Engineer: The target is the crossover junction endodeoxyribonuclease RuvC from Pseudomonadota: MIILGIDPGLRKTGFGVISLEKRNLVYKASGVILPNNEQSDSMRLKNLFTSMEEVLKTYSPSHSVIEKVFLNTNPKTTLALGQARGVAIAAMALHVESILELSSNEIKKTVVGNGHASKKQVQFMVQNLLKLEKQASNDASDALAAAIALSRKLNKIDL

The starting design is a 79-residue minibinder: GGVIPQLDREEAEEALRLLEAYLERRGEPARELAEELLKIVRMLRRAGDRNIKVEFQFTGDEEAMEDMAEIIRRIQARR

Predicted starting complex, target first:
């Protein structure tokens, strides 16, 4: 079972791919989709969509998860994040039937045991759970954490 | 491990050549790791000028991990 996690952001979108093999988490890939600073907003969203499709075609996940967006005090920032998130969801919908959303609190509680865990604590737990040689970047770690959190929910609903 | 940056067409073709030659010379312990790296390089070739950074994290025996790290260093050094 291959699970894709997505951490949408204003500039960067993190992705993480894991395999759940019986009850073992196996790292497959992770990384960051970056904007080109000279691109228009429409081109940036297009490049996010097509980059998402390359990841989806490469790993063919059966399940995917995306982090829920927090409302913040800046309406432009909230709207821009919503646009990037919507583009990522659209790409996933073309390739994956099972798309779930988890809050940051749910992800942190599942992965670290504390819904208010720091990013450093998340990076550490992701590294340990997936046996990574080095800590993943912040954005990739958040995406991998989302994927791990989904995998544990799937294990909890053990049939 | 390291970060595999966006590759131009020539860099991607060289990376594919190195990995395919490695798979023909090396036995089973490194095969899975090399196949995962090939998958990434093929994706980056298809991505073209799209800005995807992939973090390659090794899992496997120590010799295979060192071989993959050397291949990644050669790819990165050409930039």
């Amino acid at each position: 079972m291959i699970i894709l996690g997505i951490d949408p952001g204003l500039r960067k979108t993190g992705f993480g791919v894991i395999s759940l093999e019986k009850r073992n988490l196996v790292y497959k890939a992770s990384g960051v989709i970056l904007p080109n600073n000279e691109q228009s907003d429409s081109m940036r969203l297009k490049n996010l969509f097509t980059s998402m499709e390359e990841v989806l075609k490469t790993y063919s996940p059966s399940h995917s998860v995306i982090e829920k967006v927090f409302l913040n005090t800046n309406p432009k920032t909230t709207l821009a994040l919503g646009q990037a998130r919507g583009v990522a969801i659209a790409a996933m919908a073309l390739h994956v039937e099972s798309i779930l959303e988890l809050s940051s609190n749910e992800i942190k509680k599942t992965v670290v045991g504390n819904g208010h865990a720091s990013k450093k604590q998340v990076q550490f737990m992701v590294q340990n759970l997936l046996k990574l040689e080095k800590q993943a970047s912040n954005d990739a770690s958040d995406a991998l954490a989302a994927a791990i959190a989904l995998s544990r929910k799937l294990n909890k609903i053990d049939l | 491990g390291g970060v595999i940056p966006q590759l131009d067409r020539e860099e991607a073709e060289e990376a594919l050549r190195l990995l395919e030659a490695y798979l023909e010379r090396r036995g089973e312990p490194a095969r899975e790791l090399a196949e995962e790296l090939l998958k990434i390089v093929r994706m980056l070739r298809r991505a073209g000028d799209r800005n995807i950074k992939v973090e390659f994290q090794f899992t496997g025996d120590e010799e295979a991990m060192e071989d993959m790290a050397e291949i990644i260093r050669r790819i990165q050094a050409r930039r």

Where does it sit?

Analyst: Its second strand pairs with the target's backbone at S30 and V32, while its second helix lies against target E54, V55, T58 and Y59. All structures and binding outcomes here are computed predictions, not measurements.

Engineer: Binder G1 hydrogen-bonds to target E133, R46 to target T58, and E55 to target Y27, S30 and S137. Binder R46 also salt-bridges target E54, and R50 touches target T50 and S51. What happens with G1Y/R46E/R50K/E55R?

Analyst: Predicted binding weakens. Binder E46 faces the like-charged target E54, and the bonds to target E133, T58 and S137 disappear. Any of these could contribute.

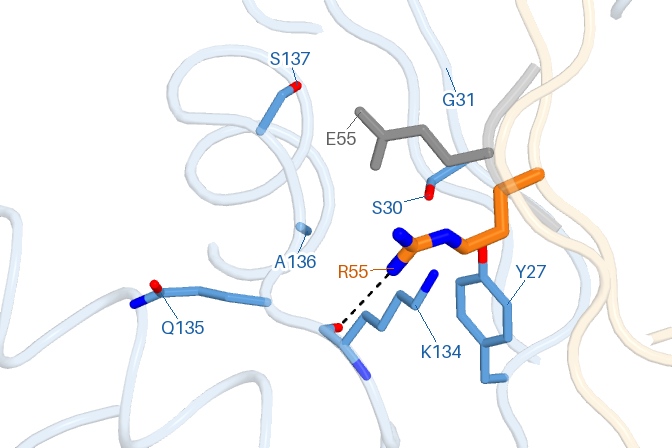
E55R near target Y27, S30 and S137, with the old side chain gray, the new orange and target residues blue. The close-ups each come from a single predicted structure, whose polar contacts are dashed; the text goes by what most predictions agree on, which may be fewer bonds.

Engineer: Binder M43 rests against target E54, V55 and T58. Is binding lower or higher after M43L?

Analyst: Lower, as modelled. Leucine meets the same residues, so perhaps flexible, unbranched methionine fits them better.

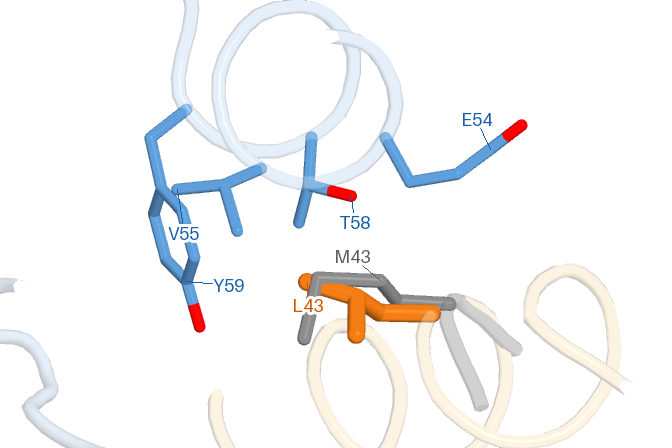
M43L beside target E54, V55, T58 and Y59.

Engineer: Binder G2, in the first strand, has no stable target contact. Does G2M favour binding?

Analyst: Strongly, in the prediction, and this becomes the working design. Methionine makes no stable contact either, but binder F58 now meets target Y27 and K28, and T59 meets target E133, suggesting an indirect effect.

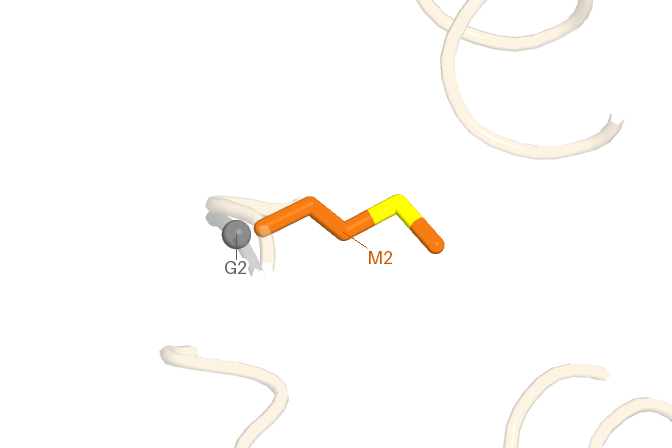
G2M, with no target residue close enough to draw.

Engineer: What happens with M43F, against target E54, V55 and T58?

Analyst: Predicted binding gets much weaker. Those contacts persist, but binder F58 leaves target Y27 and K28. Like leucine, the rigid ring may fit less well than methionine.

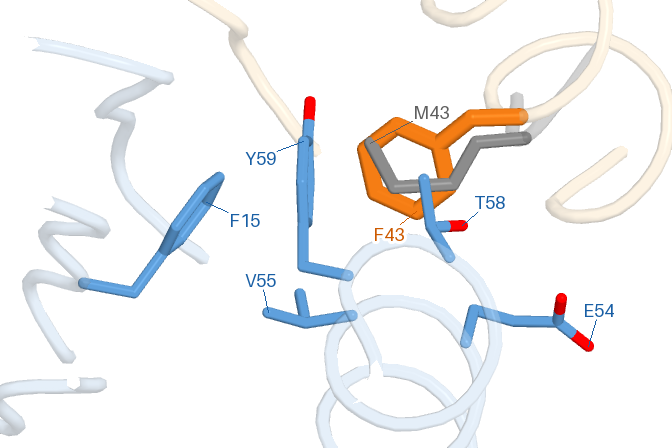
M43F beside target F15, E54, V55, T58 and Y59.

Engineer: Binder I52, in the second strand, contacts target F15 and S51. Lower or higher after I52R?

Analyst: Predicted binding is far lower, with no reliable placement of the binder. A charge probably suits this partly hydrophobic spot poorly.

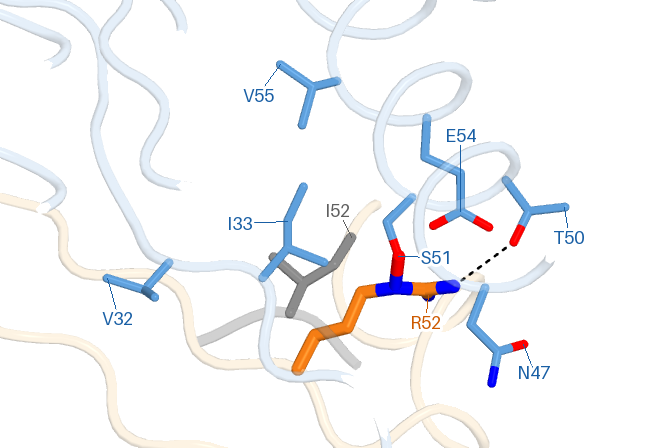
I52R near target I33, S51 and V55.

Engineer: Binder Q57 touches target Y27 and L132 and hydrogen-bonds to target K134's backbone. Does Q57R favour binding?

Analyst: It strongly disfavours predicted binding. Arginine bonds to target Q135's backbone instead, and binder F58 loses its packing. The longer side chain may displace this end of the strand.

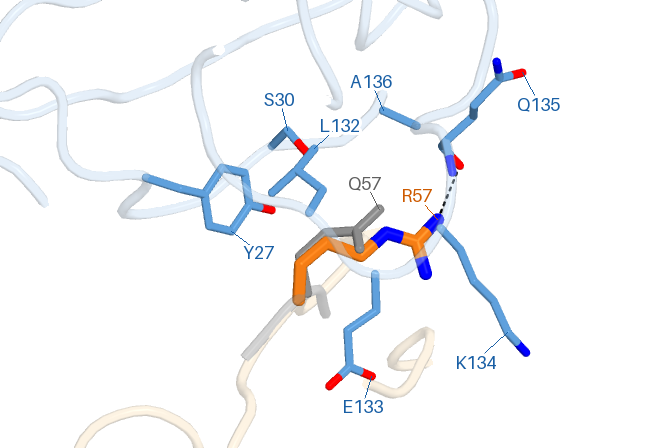
Q57R near target Y27, L132, K134 and Q135.

Engineer: What happens with G1W/N51L/E55N/Q57I? Their hydrogen-bond partners currently include target E133, L34, S137 and K134, respectively.

Analyst: Predicted binding falls sharply. The binder's position becomes uncertain, and no single mutation can be blamed.

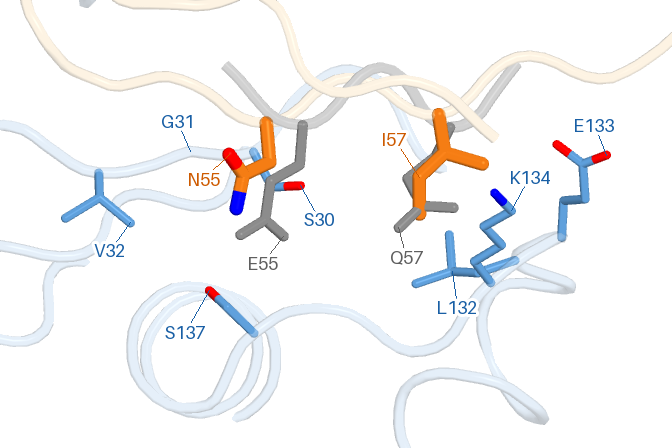
E55N/Q57I laid onto the earlier design's pose, near target S30, L132, K134 and S137.

Engineer: Binder Q6 bonds to target L34's backbone, while binder M43, R46 and A47 all contact target E54. Lower or higher after Q6V/M43Q/R46N/A47K?

Analyst: Far lower in the prediction, without a dependable bound arrangement. Removing both methionine and the salt-bridging arginine plausibly undermines the helix contact.

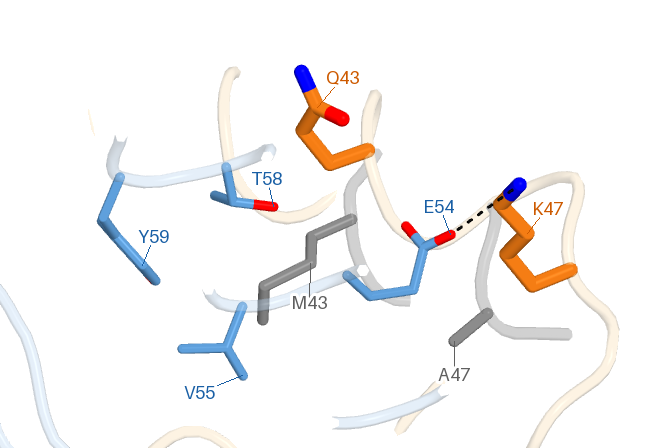
M43Q/A47K near target E54, V55, T58 and Y59.

Engineer: Binder I40, in the second helix, only grazes target Y59. Does I40V favour binding?

Analyst: It does, as modelled, and joins the working design. Valine grazes the same residue, and binder E55 gains a backbone hydrogen bond to target S30. The local contacts don't explain the gain.

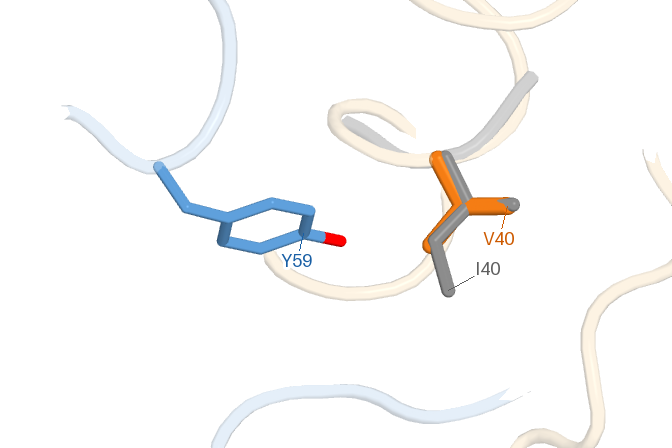
I40V beside target Y59.

Engineer: Binder F58 lies against target Y27 and K28. What happens with F58Y?

Analyst: Predicted binding weakens. Tyrosine leaves both and merely brushes target E133, so its hydroxyl may be hard to accommodate.

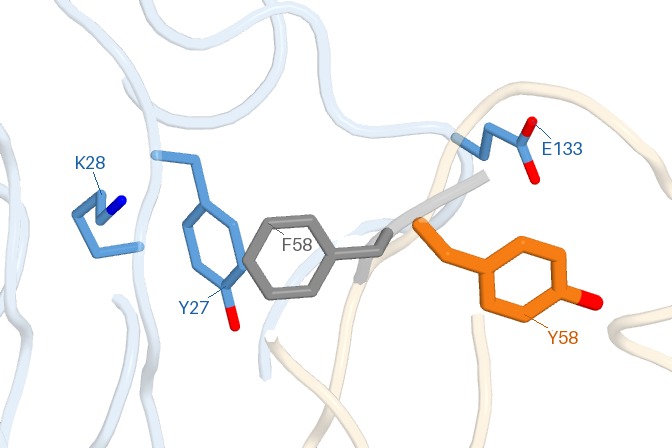
F58Y near target Y27, K28 and E133.

Engineer: Binder R46 pairs with target E54, R50 grazes target L34, K53 contacts target V32 and L34, and F58 meets target Y27 and K28. Lower or higher after R46D/R50D/K53R/F58Y?

Analyst: Far lower, by prediction. Binder D46 puts negative charge beside target E54, R53 keeps only its backbone bond, and Y58 has no lasting contact. Repulsion and lost packing probably combine.

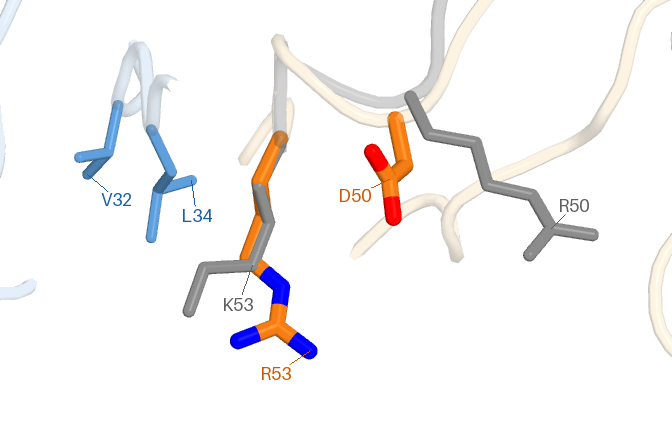
K53R/R50D near target V32 and L34.

Engineer: Binder A47 touches target E54. Does A47L favour binding?

Analyst: It disfavours predicted binding. Leucine also reaches target S51, while binder I52 shifts from that serine to target I33, which suggests crowding.

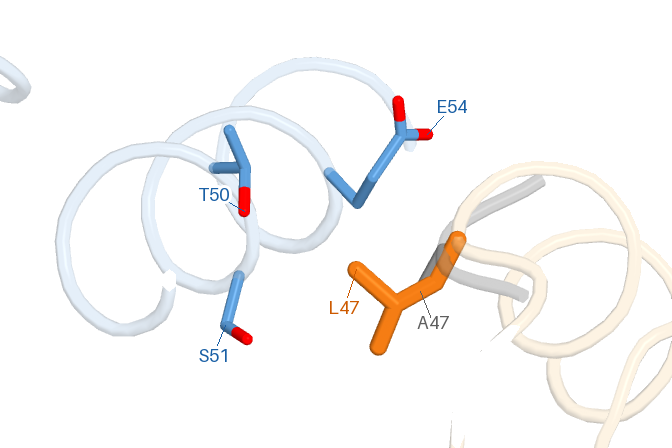
A47L beside target T50, S51 and E54.

Engineer: What happens with G1D/E32R/K53E/F58D? Binder E32 has no stable partner, G1 bonds to target E133, and binder K53 and F58 hold the strand contacts just described.

Analyst: Predicted binding gets much weaker. Binder D1 trades its bond for contact with target K134, E53 keeps its contacts, and D58 only skims target E133. Losing the aromatic ring is one possible cause.

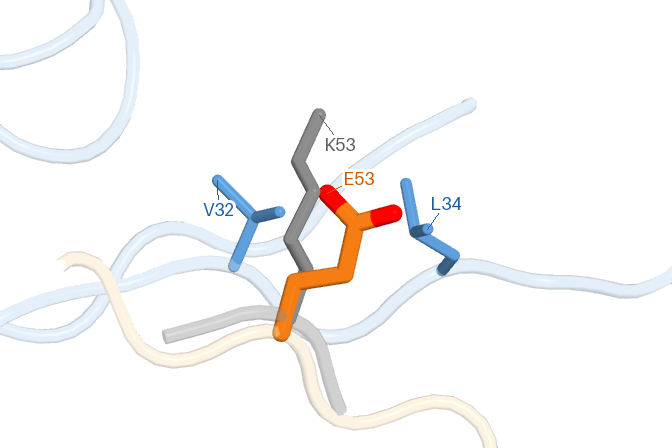
K53E beside target V32 and L34.

Engineer: Binder M68, in the third helix, makes no lasting target contact. Lower or higher after M68A?

Analyst: Far lower, as computed. Alanine makes none either, yet binder A47, E55 and F58 each lose an interaction. Methionine may support the binder's own fold.

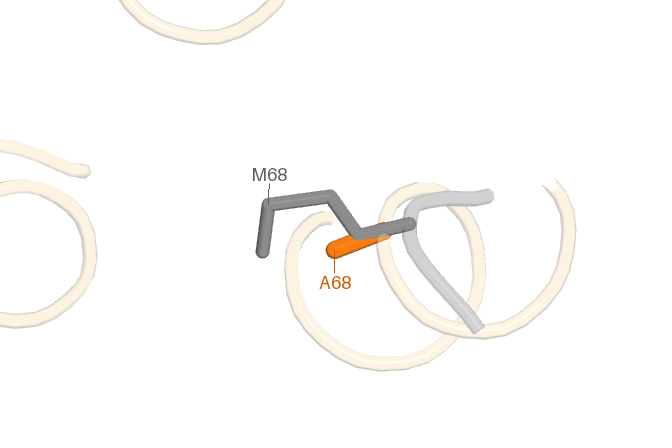
M68A, with no target residue close enough to draw.

Engineer: Binder P5 has no stable partner, K39 touches target T58 and Y59, N51 bonds to target L34, and Q57 to target K134. Does P5I/K39A/N51P/Q57H favour binding?

Analyst: It strongly disfavours predicted binding, leaving no trustworthy pose. Proline lacks an amide hydrogen and could disturb backbone pairing at 51, though its effect isn't isolated.

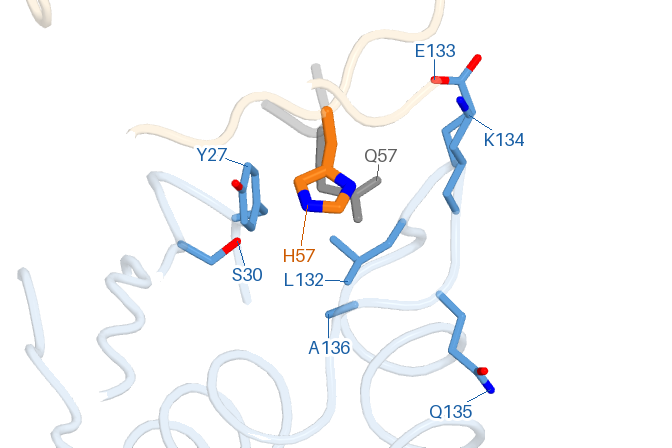
Q57H laid onto the earlier design's pose, near target Y27, L132 and K134.

Engineer: What happens with K53Y/V54F/Q57M/F58S? Binder V54 lightly touches target F15, S30 and G31, K53 meets target V32 and L34, and Q57 and F58 share target Y27.

Analyst: Predicted binding drops steeply. Binder F54 reaches target F15 and Y59, but M57 loses the hydrogen bond and S58 the ring's packing. Added hydrophobic contact apparently doesn't compensate.

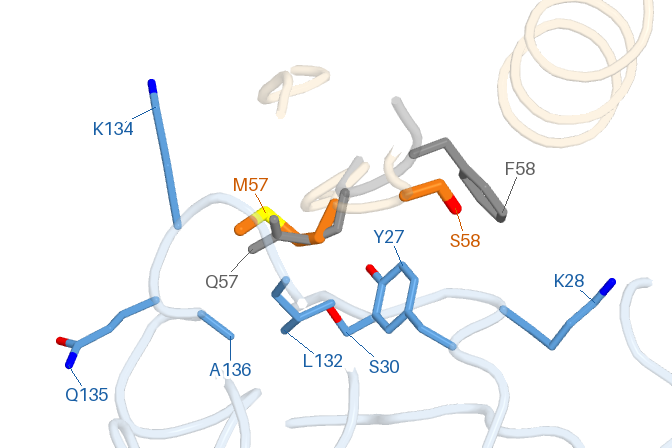
Q57M/F58S near target Y27, K28, L132 and K134.

Engineer: Binder N51 contacts target L34 and N47, F58 contacts target Y27 and K28, and binder E62 and Q76 lack stable partners. Lower or higher after N51D/F58Y/E62R/Q76M?

Analyst: Far lower, as modelled. Binder D51 keeps its backbone bond but leaves target N47, and Y58 again loses the packing. F58Y alone costs less, so the others probably contribute.

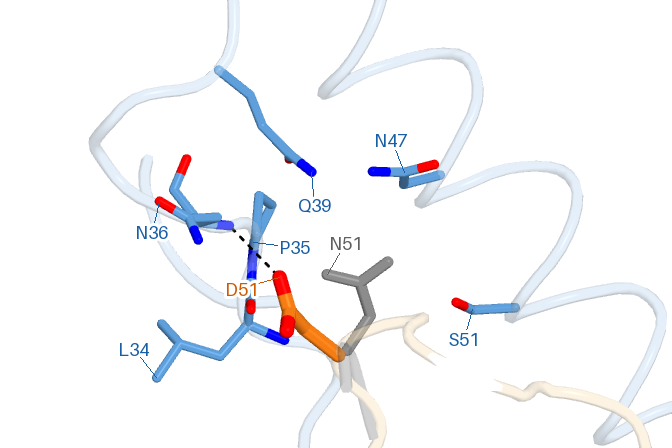
N51D near target L34, P35 and N47.

Engineer: Does P29R/N51S/I52L/K53Q favour binding? Binder P29 has no stable partner, N51 and K53 bond to target L34 and V32, and I52 touches target F15 and S51.

Analyst: Predicted binding is essentially unchanged, so the working design stays. Both backbone bonds survive, and binder L52 meets target F15 and V55. Keeping the pairing and a hydrophobic residue seems sufficient here.

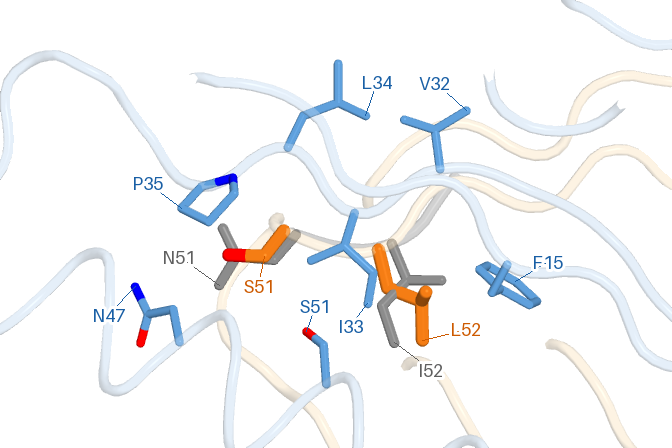
N51S/I52L near target F15, V32, L34 and S51.

Engineer: Binder V40 grazes target Y59, T59 touches target E133, and binder P5 and M65 lack stable partners. What happens with P5I/V40I/T59N/M65F?

Analyst: Predicted binding improves, and this variant is kept. Binder N59 hydrogen-bonds to target K131's backbone, M2 reaches target K134, and E36 regains a salt bridge with target K28. These may help, but no mutation earns separate credit, and V40I reverses a previously helpful change.

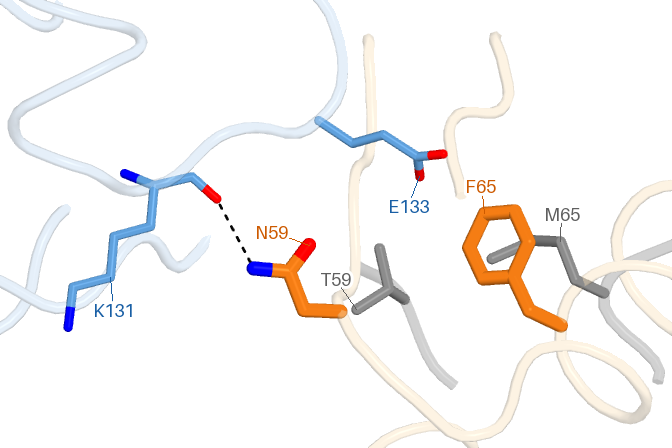
T59N/M65F with target K131 and E133.

Engineer: Which design is best overall?

Analyst: The one carrying G2M/P5I/T59N/M65F, predicted to bind far better than the start, with a confidently modelled interface: GMVIIQLDREEAEEALRLLEAYLERRGEPARELAEELLKIVRMLRRAGDRNIKVEFQFNGDEEAFEDMAEIIRRIQARR

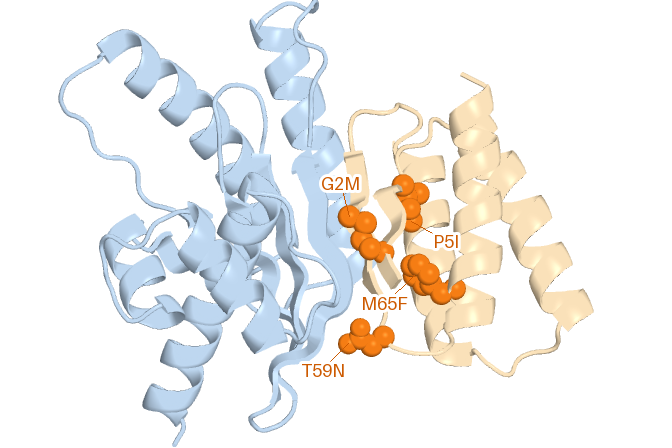
The final complex, with the target pale blue, the binder pale orange and side chains that differ from the start as orange spheres.

Engineer: What does this target want from a binder?

Analyst: The predictions favour backbone pairing from binder positions 51, 53 and 55 to target L34, V32 and S30. Along that stretch, they favour an aliphatic residue at 52 against target F15, glutamine at 57 bonding to the target's loop, and phenylalanine at 58, although its packing isn't among the final contacts. Glutamate at 55 and asparagine at 59 supply hydrogen bonds, with evidence only from combined mutations.

On the binder's helix, they favour methionine at 43, arginine at 46 opposite target E54, and a small residue at 47. Methionines at binder positions 2 and 68 also matter, probably at least partly indirectly. They argue against arginine at 52 or 57, leucine or phenylalanine at 43, tyrosine at 58 and, less directly, acids at 46.